# Tuning a helical minibinder against a GatB/YqeY domain

A leucine with charged neighbours on either side marked this site on a GatB/YqeY domain-containing protein from Pseudomonadota. A 90-residue minibinder lay across it, and at each step a script introduced mutations into the working design, meaning the best one so far. All the structures and changes in binding described here came from computation, not experiment.

Target sequence: MRDRIAQALTEAMKAKDQARVSTLRLIMAAIKDRDIAARAAEEGDSRVSDAEIAQILGKMIKQREDSIRAYEEAGRLELAERERAEIDIIREFLPRPLTEEEAARAVSESIARVNASSIRDMGAVMKDLKSRYAGRMDFAKAGAAVREALR

Starting binder: SRRRRRFERFMRRFLKFLGEGDDRGFDSFEEMLERARRENPDVPEYDRYIERFRALMILFEAAKDRGDDERMGYAAKSLRTLLLAIADLL

This is the structural model for those sequences.
């Protein structure tokens, strides 16, 4: 994943696609910042995993979705469209979002995988879901589903 | 480099103020970015970065005026990532 993003940056620079270059450099900067934090915490491998990169990309998308709402509320529609274009670039590196049916199945499978039996186990279930489905799942909805299943 | 080290010192101070909900230094940082653009006309990334800096200032100020701490936090995190990307150009 990291190498795909780095190669995409190289190609965007060759094509002089400055909007794409700008977004890809922001992605690389966020990954580098997390790499530095991982080294400071002495987590063995000093480079973040593909799962952690997917989490970074998911957070970047969520931030931009909130920015779009704020720009639209302020009547700044051109800024909202720039954010949408950036989301499209970021999503190139993530698998497609799960359907509602797939998300429900993922919740059931996660509960089984961690042997969850009560609300006490919700943290383990949510940790498992976030590690597997970053950028593909609405974790607020998933959390509600997990709570209902574990009542 | 000396430019990068000066930028990083300024960046750390600015980000500290943002963490406290303080937008002190927006004008000074914008001026520094404009100077970098003028001094580096062959680096087109500065145009996009300055536009993004201004857009994030709008988000932060609007969130501050509404008392929306969550949106302020998102804008500040986005500013941190932008400034790290700019530092890599220096």
């Amino acid at each position: 994943m990291r190498d795909r993003i780095a190669q995409a940056l190289t190609e965007a620079m060759k094509a002089k696609d400055q909007a794409r270059v700008s977004t890809l450099r922001l992605i690389m900067a966020a990954i580098k910042d997390r790499d530095i934090a991982a080294r400071a915490a002495e987590e063995g491998d000093s480079r973040v995993s593909d799962a952690e990169i997917a989490q970074i990309l998911g957070k970047m998308i969520k931030q931009r979705e909130d920015s779009i709402r704020a720009y639209e509320e302020a009547g700044r529609l051109e800024l909202a469209e720039r954010e949408r274009a950036e989301i499209d670039i970021i999503r190139e590196f993530l698998p497609r979002p799960l359907t509602e049916e797939e998300a429900a199945r993922a919740v059931s499978e996660s509960i089984a995988r961690v042997n969850a039996s009560s609300i006490r186990d919700m943290g383990a279930v949510m940790k498992d879901l976030k590690s597997r489905y970053a950028g593909r799942m609405d974790f607020a909805k998933a959390g509600a589903a997990v709570r209902e299943a574990l009542r | 480099s000396r430019r990068r080290r000066r930028f990083e010192r300024f960046m750390r101070r600015f980000l500290k103020f943002l963490g406290e909900g303080d937008d002190r230094g927006f004008d000074s940082f914008e001026e520094m970015l404009e100077r970098a653009r003028r001094e580096n006309p062959d680096v087109p990334e500065y145009d996009r970065y300055i536009e993004r800096f201004r857009a994030l200032m709008i988000l932060f100020e609007a969130a501050k005026d509404r008392g929306d701490d969550e949106r302020m936090g998102y804008a500040a995190k986005s500013l941190r990532t932008l400034l790290l990307a700019i530092a890599d150009l220096l």

That leucine, the target's Leu26, touched the binder's Arg52, Thr81 and Leu82. Binder helix 3 ran from the target's Gln18 across to its Tyr71, while helix 4 ran back from the target's Asp66 and Glu73 to its Lys32 and Asp33.

## The binder's arginines and the centre of the site

The first step changed binder arginine 71 to glutamine and arginine 80 to phenylalanine, both in helix 4, and the result ranked far worse. Arg71 had formed salt bridges with the target's Asp66 and Glu73, and Arg80 with its Asp33. The mutant could not be placed reliably on the target. Losing positive charge opposite these acids was a plausible cause, though the mutations' effects could not be separated.

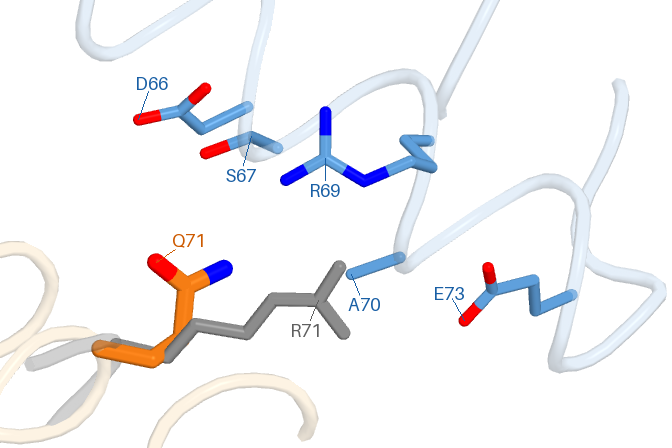
Binder arginine 71 to glutamine, with the old side chain in gray, the new one in orange, and target Asp66, Ser67, Arg69, Ala70 and Glu73 in blue. Each close-up shows one of several predicted models, with close polar atoms joined by dashes; the description keeps to bonds found in a majority of the models.

Binder arginine 4 to glutamine, in helix 1, came with leucine 82 to isoleucine, in helix 4. The modelled interface deteriorated sharply. Gln4 removed a positive charge near the target's Lys32, and Ile82 still met its Leu26, but helix 3 lost packing against target Gln18, Arg25 and Leu26. Isoleucine branches closer to the backbone and may have shifted how the helices sat, although Gln4 could also have contributed.

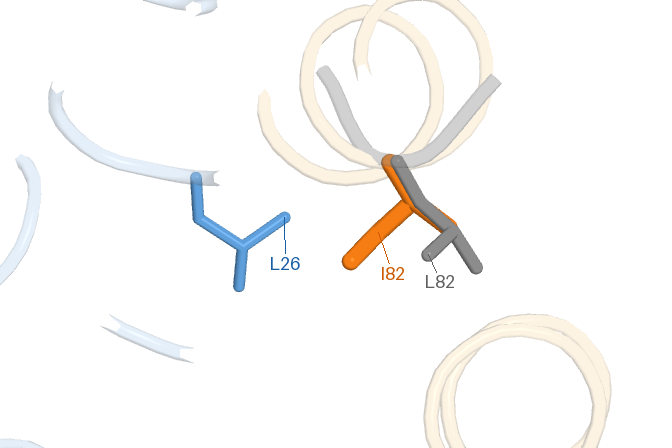
Binder leucine 82 to isoleucine, beside target Leu26.

Changing binder arginine 52 to leucine in helix 3, along with leucine 89 to methionine at the end of helix 4, was predicted to weaken binding greatly. Arg52 had paired with the target's Glu83 and Glu86, whereas the shorter, neutral leucine only grazed that region. Met89 gained packing on target Arg25, and binder Arg48 picked up Glu86, but these gains apparently could not replace the central arginine.

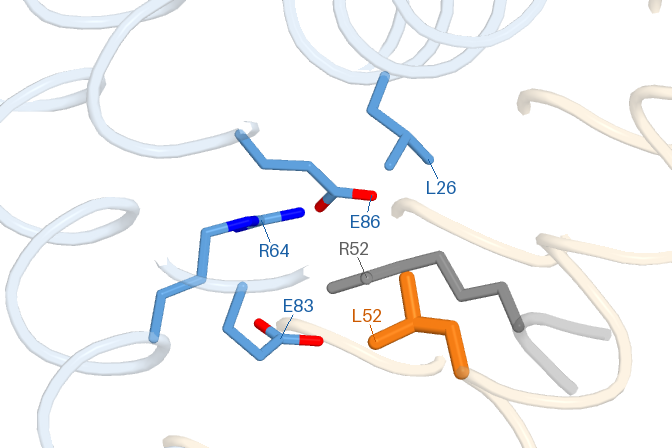
Binder arginine 52 to leucine, with target Leu26, Arg64, Glu83 and Glu86.

On its own, binder leucine 82 to tyrosine ranked far worse. Leucine had rested against the target's Leu26, and with tyrosine the model found no trustworthy arrangement of the complex. A large ring with a polar hydroxyl probably did not fit the space.

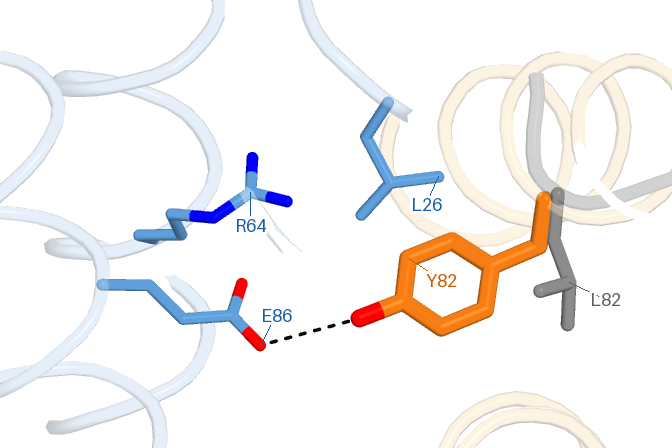
Binder leucine 82 to tyrosine, with target Leu26, Arg64 and Glu86.

With arginine 71 to methionine and leucine 82 to serine, the binder was far less likely to bind, by the model. There was again no dependable structure to inspect. Methionine could not supply the charge facing target Asp66 and Glu73, and serine offered little hydrophobic surface for target Leu26, so either might have been responsible.

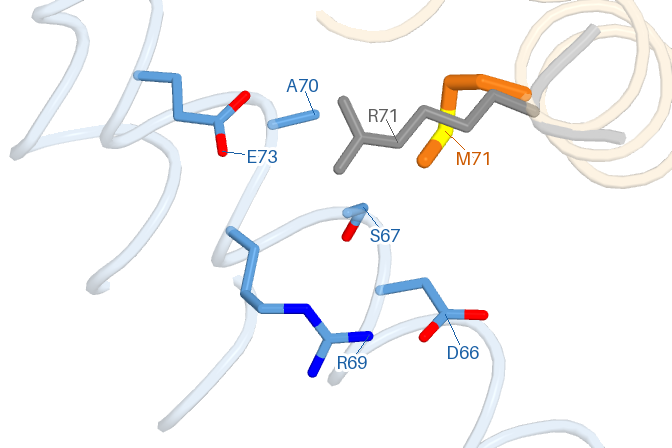
Binder arginine 71 to methionine, near target Asp66, Arg69, Ala70 and Glu73.

## Around the rim

Binder aspartate 88 to glutamate, late in helix 4, ranked about the same and was not kept. The longer acid preserved the salt bridge to the target's Lys32, suggesting some tolerance for length here. A new hydrogen bond from binder Ser78 to target Gln63 brought no evident benefit.

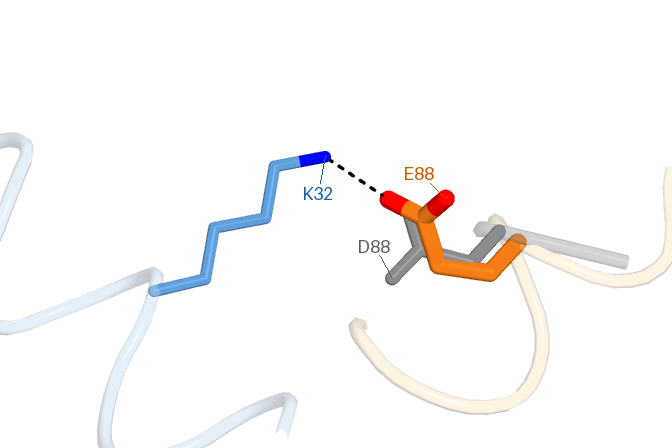
Binder aspartate 88 to glutamate, opposite target Lys32.

The next step combined binder leucine 59 to lysine in helix 3 with alanine 75 to valine in helix 4, and it underperformed in silico. Leu59 had lain against the target's Ser67 and Tyr71. Lysine hydrogen-bonded to Ser67 but gave up the ring, and binder Ala55 lost its contacts with target Tyr71 and Leu79. Neither residue at position 75 made a lasting contact, so disruption of this hydrophobic patch seemed the likelier explanation.

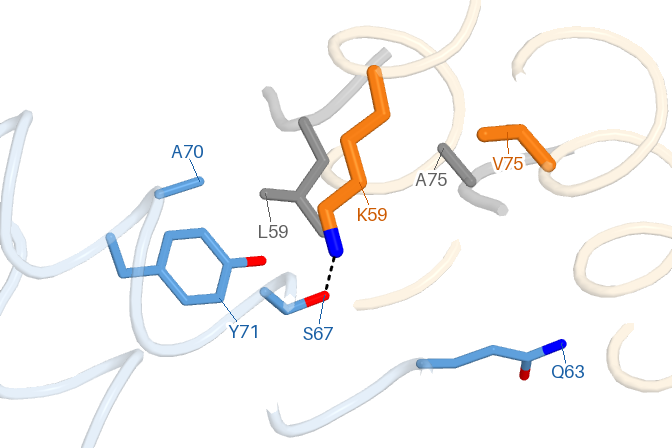
Binder leucine 59 to lysine and alanine 75 to valine, with target Gln63, Ser67, Ala70 and Tyr71.

Predicted binding was essentially unchanged by binder arginine 80 to lysine. Lysine maintained the salt bridge from helix 4 to the target's Asp33, so either positive side chain appeared adequate. Arginine stayed in the working design.

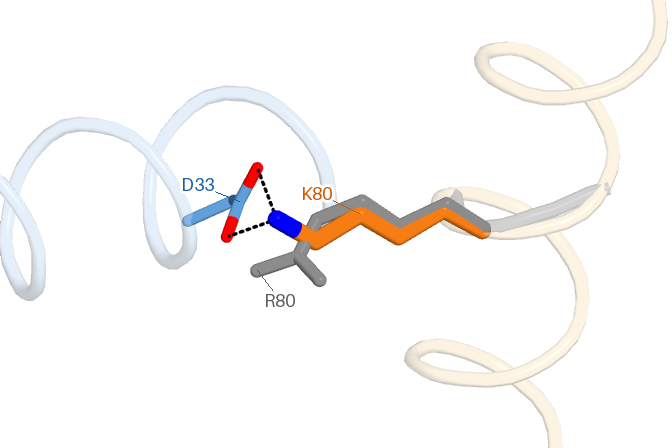
Binder arginine 80 to lysine, opposite target Asp33.

In helix 3, binder glutamate 51 to aspartate ranked roughly level with the working design. The shorter acid lost its salt bridge to the target's Arg82 and scarcely reached it. That pairing probably contributed little, as is common for salt bridges exposed to water. The mutation was not carried forward.

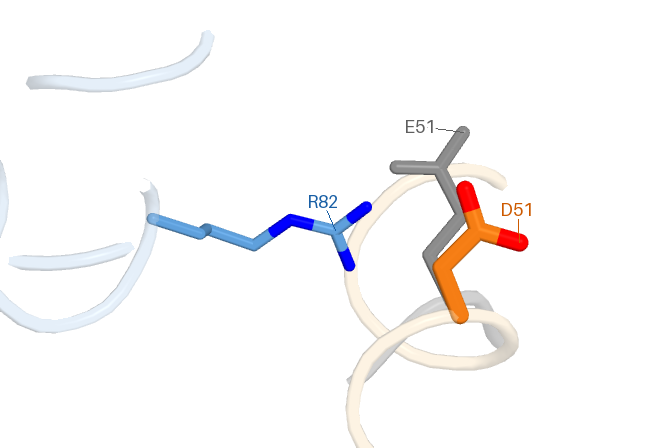
Binder glutamate 51 to aspartate, beside target Arg82.

## Along the face of helix 4

Binder tyrosine 74 to histidine and alanine 85 to tyrosine together ranked worse. Tyr74 had leaned on the target's Gln63 and Asp66, and the smaller histidine only brushed Asp66. Tyr85 gained packing against target Arg25, Leu26 and Ala29, but binder Tyr49 and Arg52 lost theirs on Arg25 and Leu26, respectively. The new ring may have displaced existing contacts while the histidine gave others away.

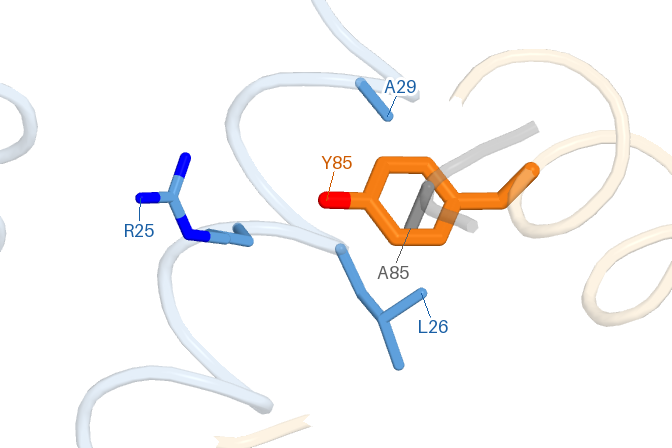
Binder alanine 85 to tyrosine, with target Arg25, Leu26 and Ala29.

Binder serine 78 to arginine was predicted to strengthen binding, and this variant became the working design. Serine had hardly reached the target's Gln63. Arginine extended along target Gln63 and Arg64, hydrogen-bonded to Ser67, and formed salt bridges with Glu83 and Glu86.

There were costs: the new charge sat near target Arg64, binder Arg52 lost its bridge to Glu83, and binder Tyr49 lost packing on target Ser22 and Arg25. Spanning the gap to the acids apparently outweighed them.

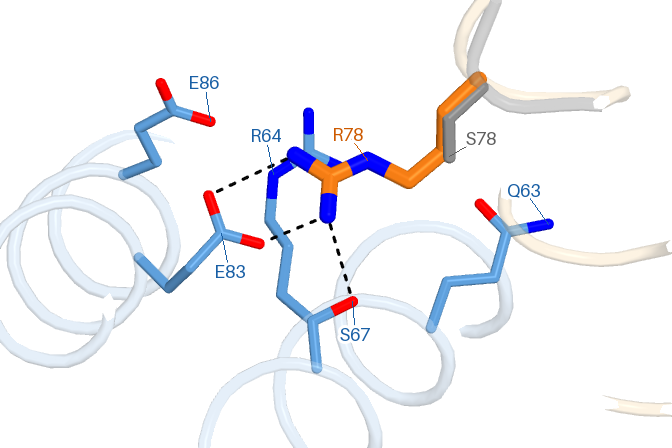
Binder serine 78 to arginine, with target Gln63, Arg64, Ser67, Glu83 and Glu86.

## The two ends of the interface

On the Arg78 background, binder proline 44 to serine made no appreciable difference to the ranking. At the start of helix 3, proline had packed against the target's Gln18, and serine hydrogen-bonded to it instead. The exchange looked about even, and proline was retained.

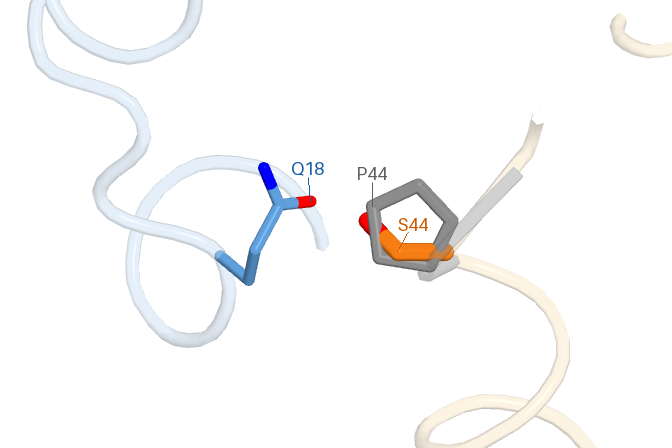
Binder proline 44 to serine, beside target Gln18.

Binder arginine 71 to lysine and leucine 89 to lysine, at opposite ends of helix 4, made the modelled interface deteriorate. Despite keeping the charge, Lys71 held none of arginine's contacts with target Asp66, Ala70 and Glu73, perhaps because it lacked the reach and broad guanidinium group. Lys89 touched the target's Arg25 but brought like charges together. Either could have accounted for the decline.

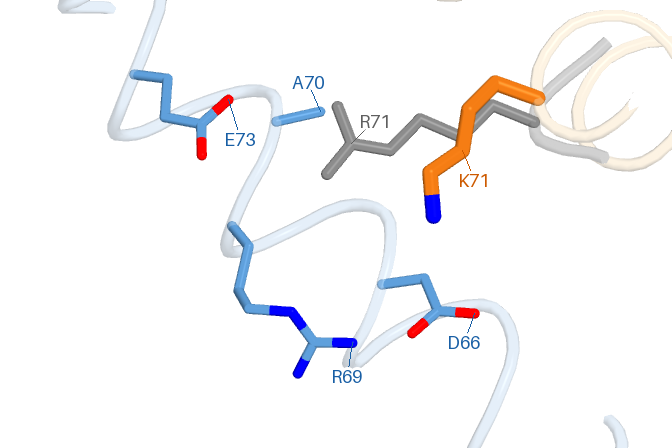
Binder arginine 71 to lysine, with target Asp66, Arg69, Ala70 and Glu73.

A step pairing binder leucine 56 to alanine, in helix 3, with leucine 89 to tyrosine underperformed in silico. Position 56 only skimmed the target's Tyr71 before and after, while Tyr89 settled against its Arg25. Salt bridges from binder Glu45 to target Arg25 and from binder Arg71 to target Glu73 disappeared. The ring may have competed for Arg25, or the alanine may have loosened the binder's own packing.

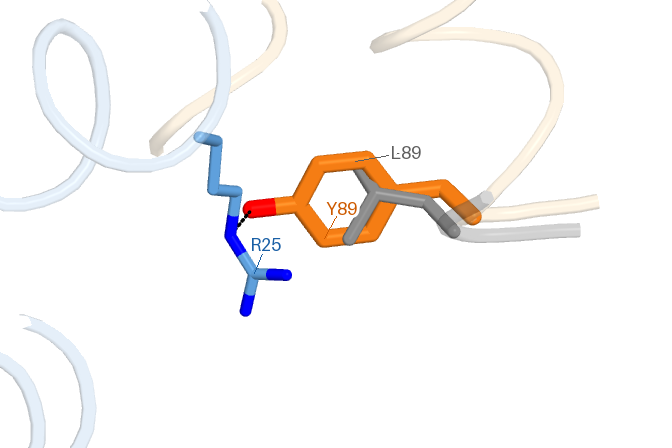
Binder leucine 89 to tyrosine, beside target Arg25.

Binder glutamate 45 to methionine and alanine 55 to isoleucine, both in helix 3, ranked better and were carried forward together. Met45 exchanged the salt bridge with target Arg25 for packing against Gln18, Val21 and Ser22. Ile55 kept contact with target Leu79 and lay against Tyr71, where alanine had made a backbone hydrogen bond.

Binder Tyr49 also engaged target Ser22 and Leu26, as binder Arg48 and Arg52 gave up contacts there. Fuller hydrophobic coverage was a reasonable explanation, but neither mutation was tested alone.

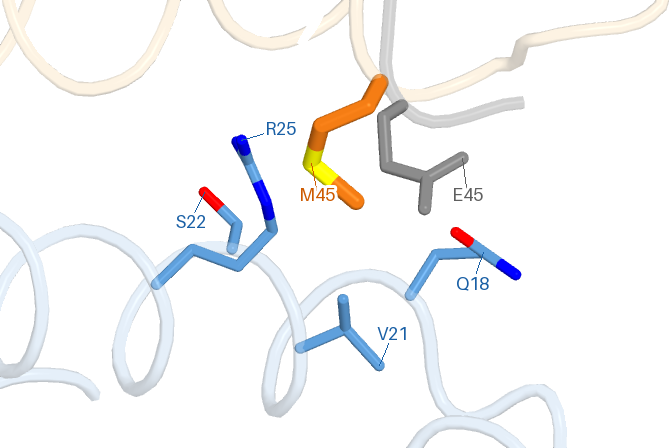
Binder glutamate 45 to methionine, with target Gln18, Val21, Ser22 and Arg25.

## The central contact and the scaffold behind it

Binder threonine 81 to alanine, in helix 4, was predicted to weaken binding severely. Threonine had fitted against the target's Leu26 and Ala30, whereas alanine made only glancing contact with Leu26 and Ala29. Binder Tyr49 also lost its packing on Leu26. Trimming the side chain probably left a gap at the centre of the interface.

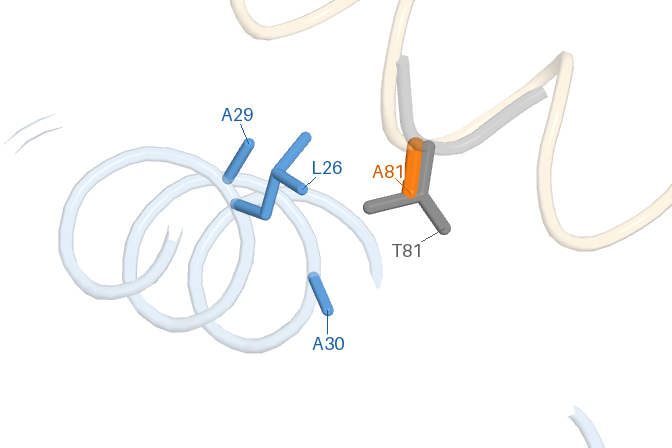
Binder threonine 81 to alanine, with target Leu26, Ala29 and Ala30.

Methionine 11 to arginine, in helix 1, left the binder less likely to bind, by the model. Neither side chain touched the target consistently, so the contacts did not explain the result. The added charge may have disturbed the binder's own fold.

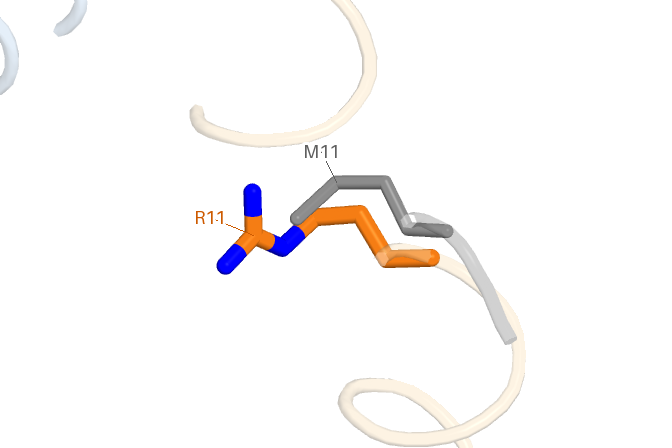
Binder methionine 11 to arginine, with no target residue near enough to draw.

## What this target wants from a binder

The best design carried serine 78 to arginine, glutamate 45 to methionine and alanine 55 to isoleucine. It ranked far better than the start, and its interface was predicted with confidence.

Final binder: SRRRRRFERFMRRFLKFLGEGDDRGFDSFEEMLERARRENPDVPMYDRYIERFRILMILFEAAKDRGDDERMGYAAKRLRTLLLAIADLL

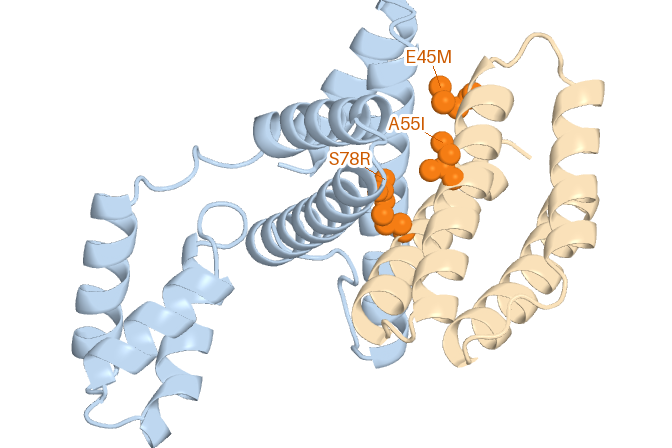
The final complex, with the target in pale blue, the binder in pale orange, and side chains that differ from the start as orange spheres.

The predictions favored a close fit around the target's Leu26, supplied by binder Thr81 and Leu82. Shrinking the former to alanine or enlarging the latter to tyrosine was very costly, and every variant that replaced Leu82 ranked far worse. They also favored long, positive side chains facing the target's acids: binder Arg52 and Arg78 at Glu83 and Glu86, and binder Arg71 at Asp66 and Glu73. Only Arg78 was isolated by a single mutation, so the case for the other arginines was less direct.

Along helix 3, the preferred combination was hydrophobic, with binder Met45 against target Val21 and binder Ile55 against target Tyr71 and Leu79. The binder's rim was more forgiving, accepting lysine or arginine at 80, either acid at 51 and 88, and serine or proline at 44.

The predictions argued against removing those acid-facing arginines or putting arginine at binder position 11. With less certainty, since these came in pairs, they also disfavored lysine at binder positions 59, 71 and 89, histidine at 74, and tyrosine at 85 or 89, where new packing on the target's Arg25 came with losses elsewhere.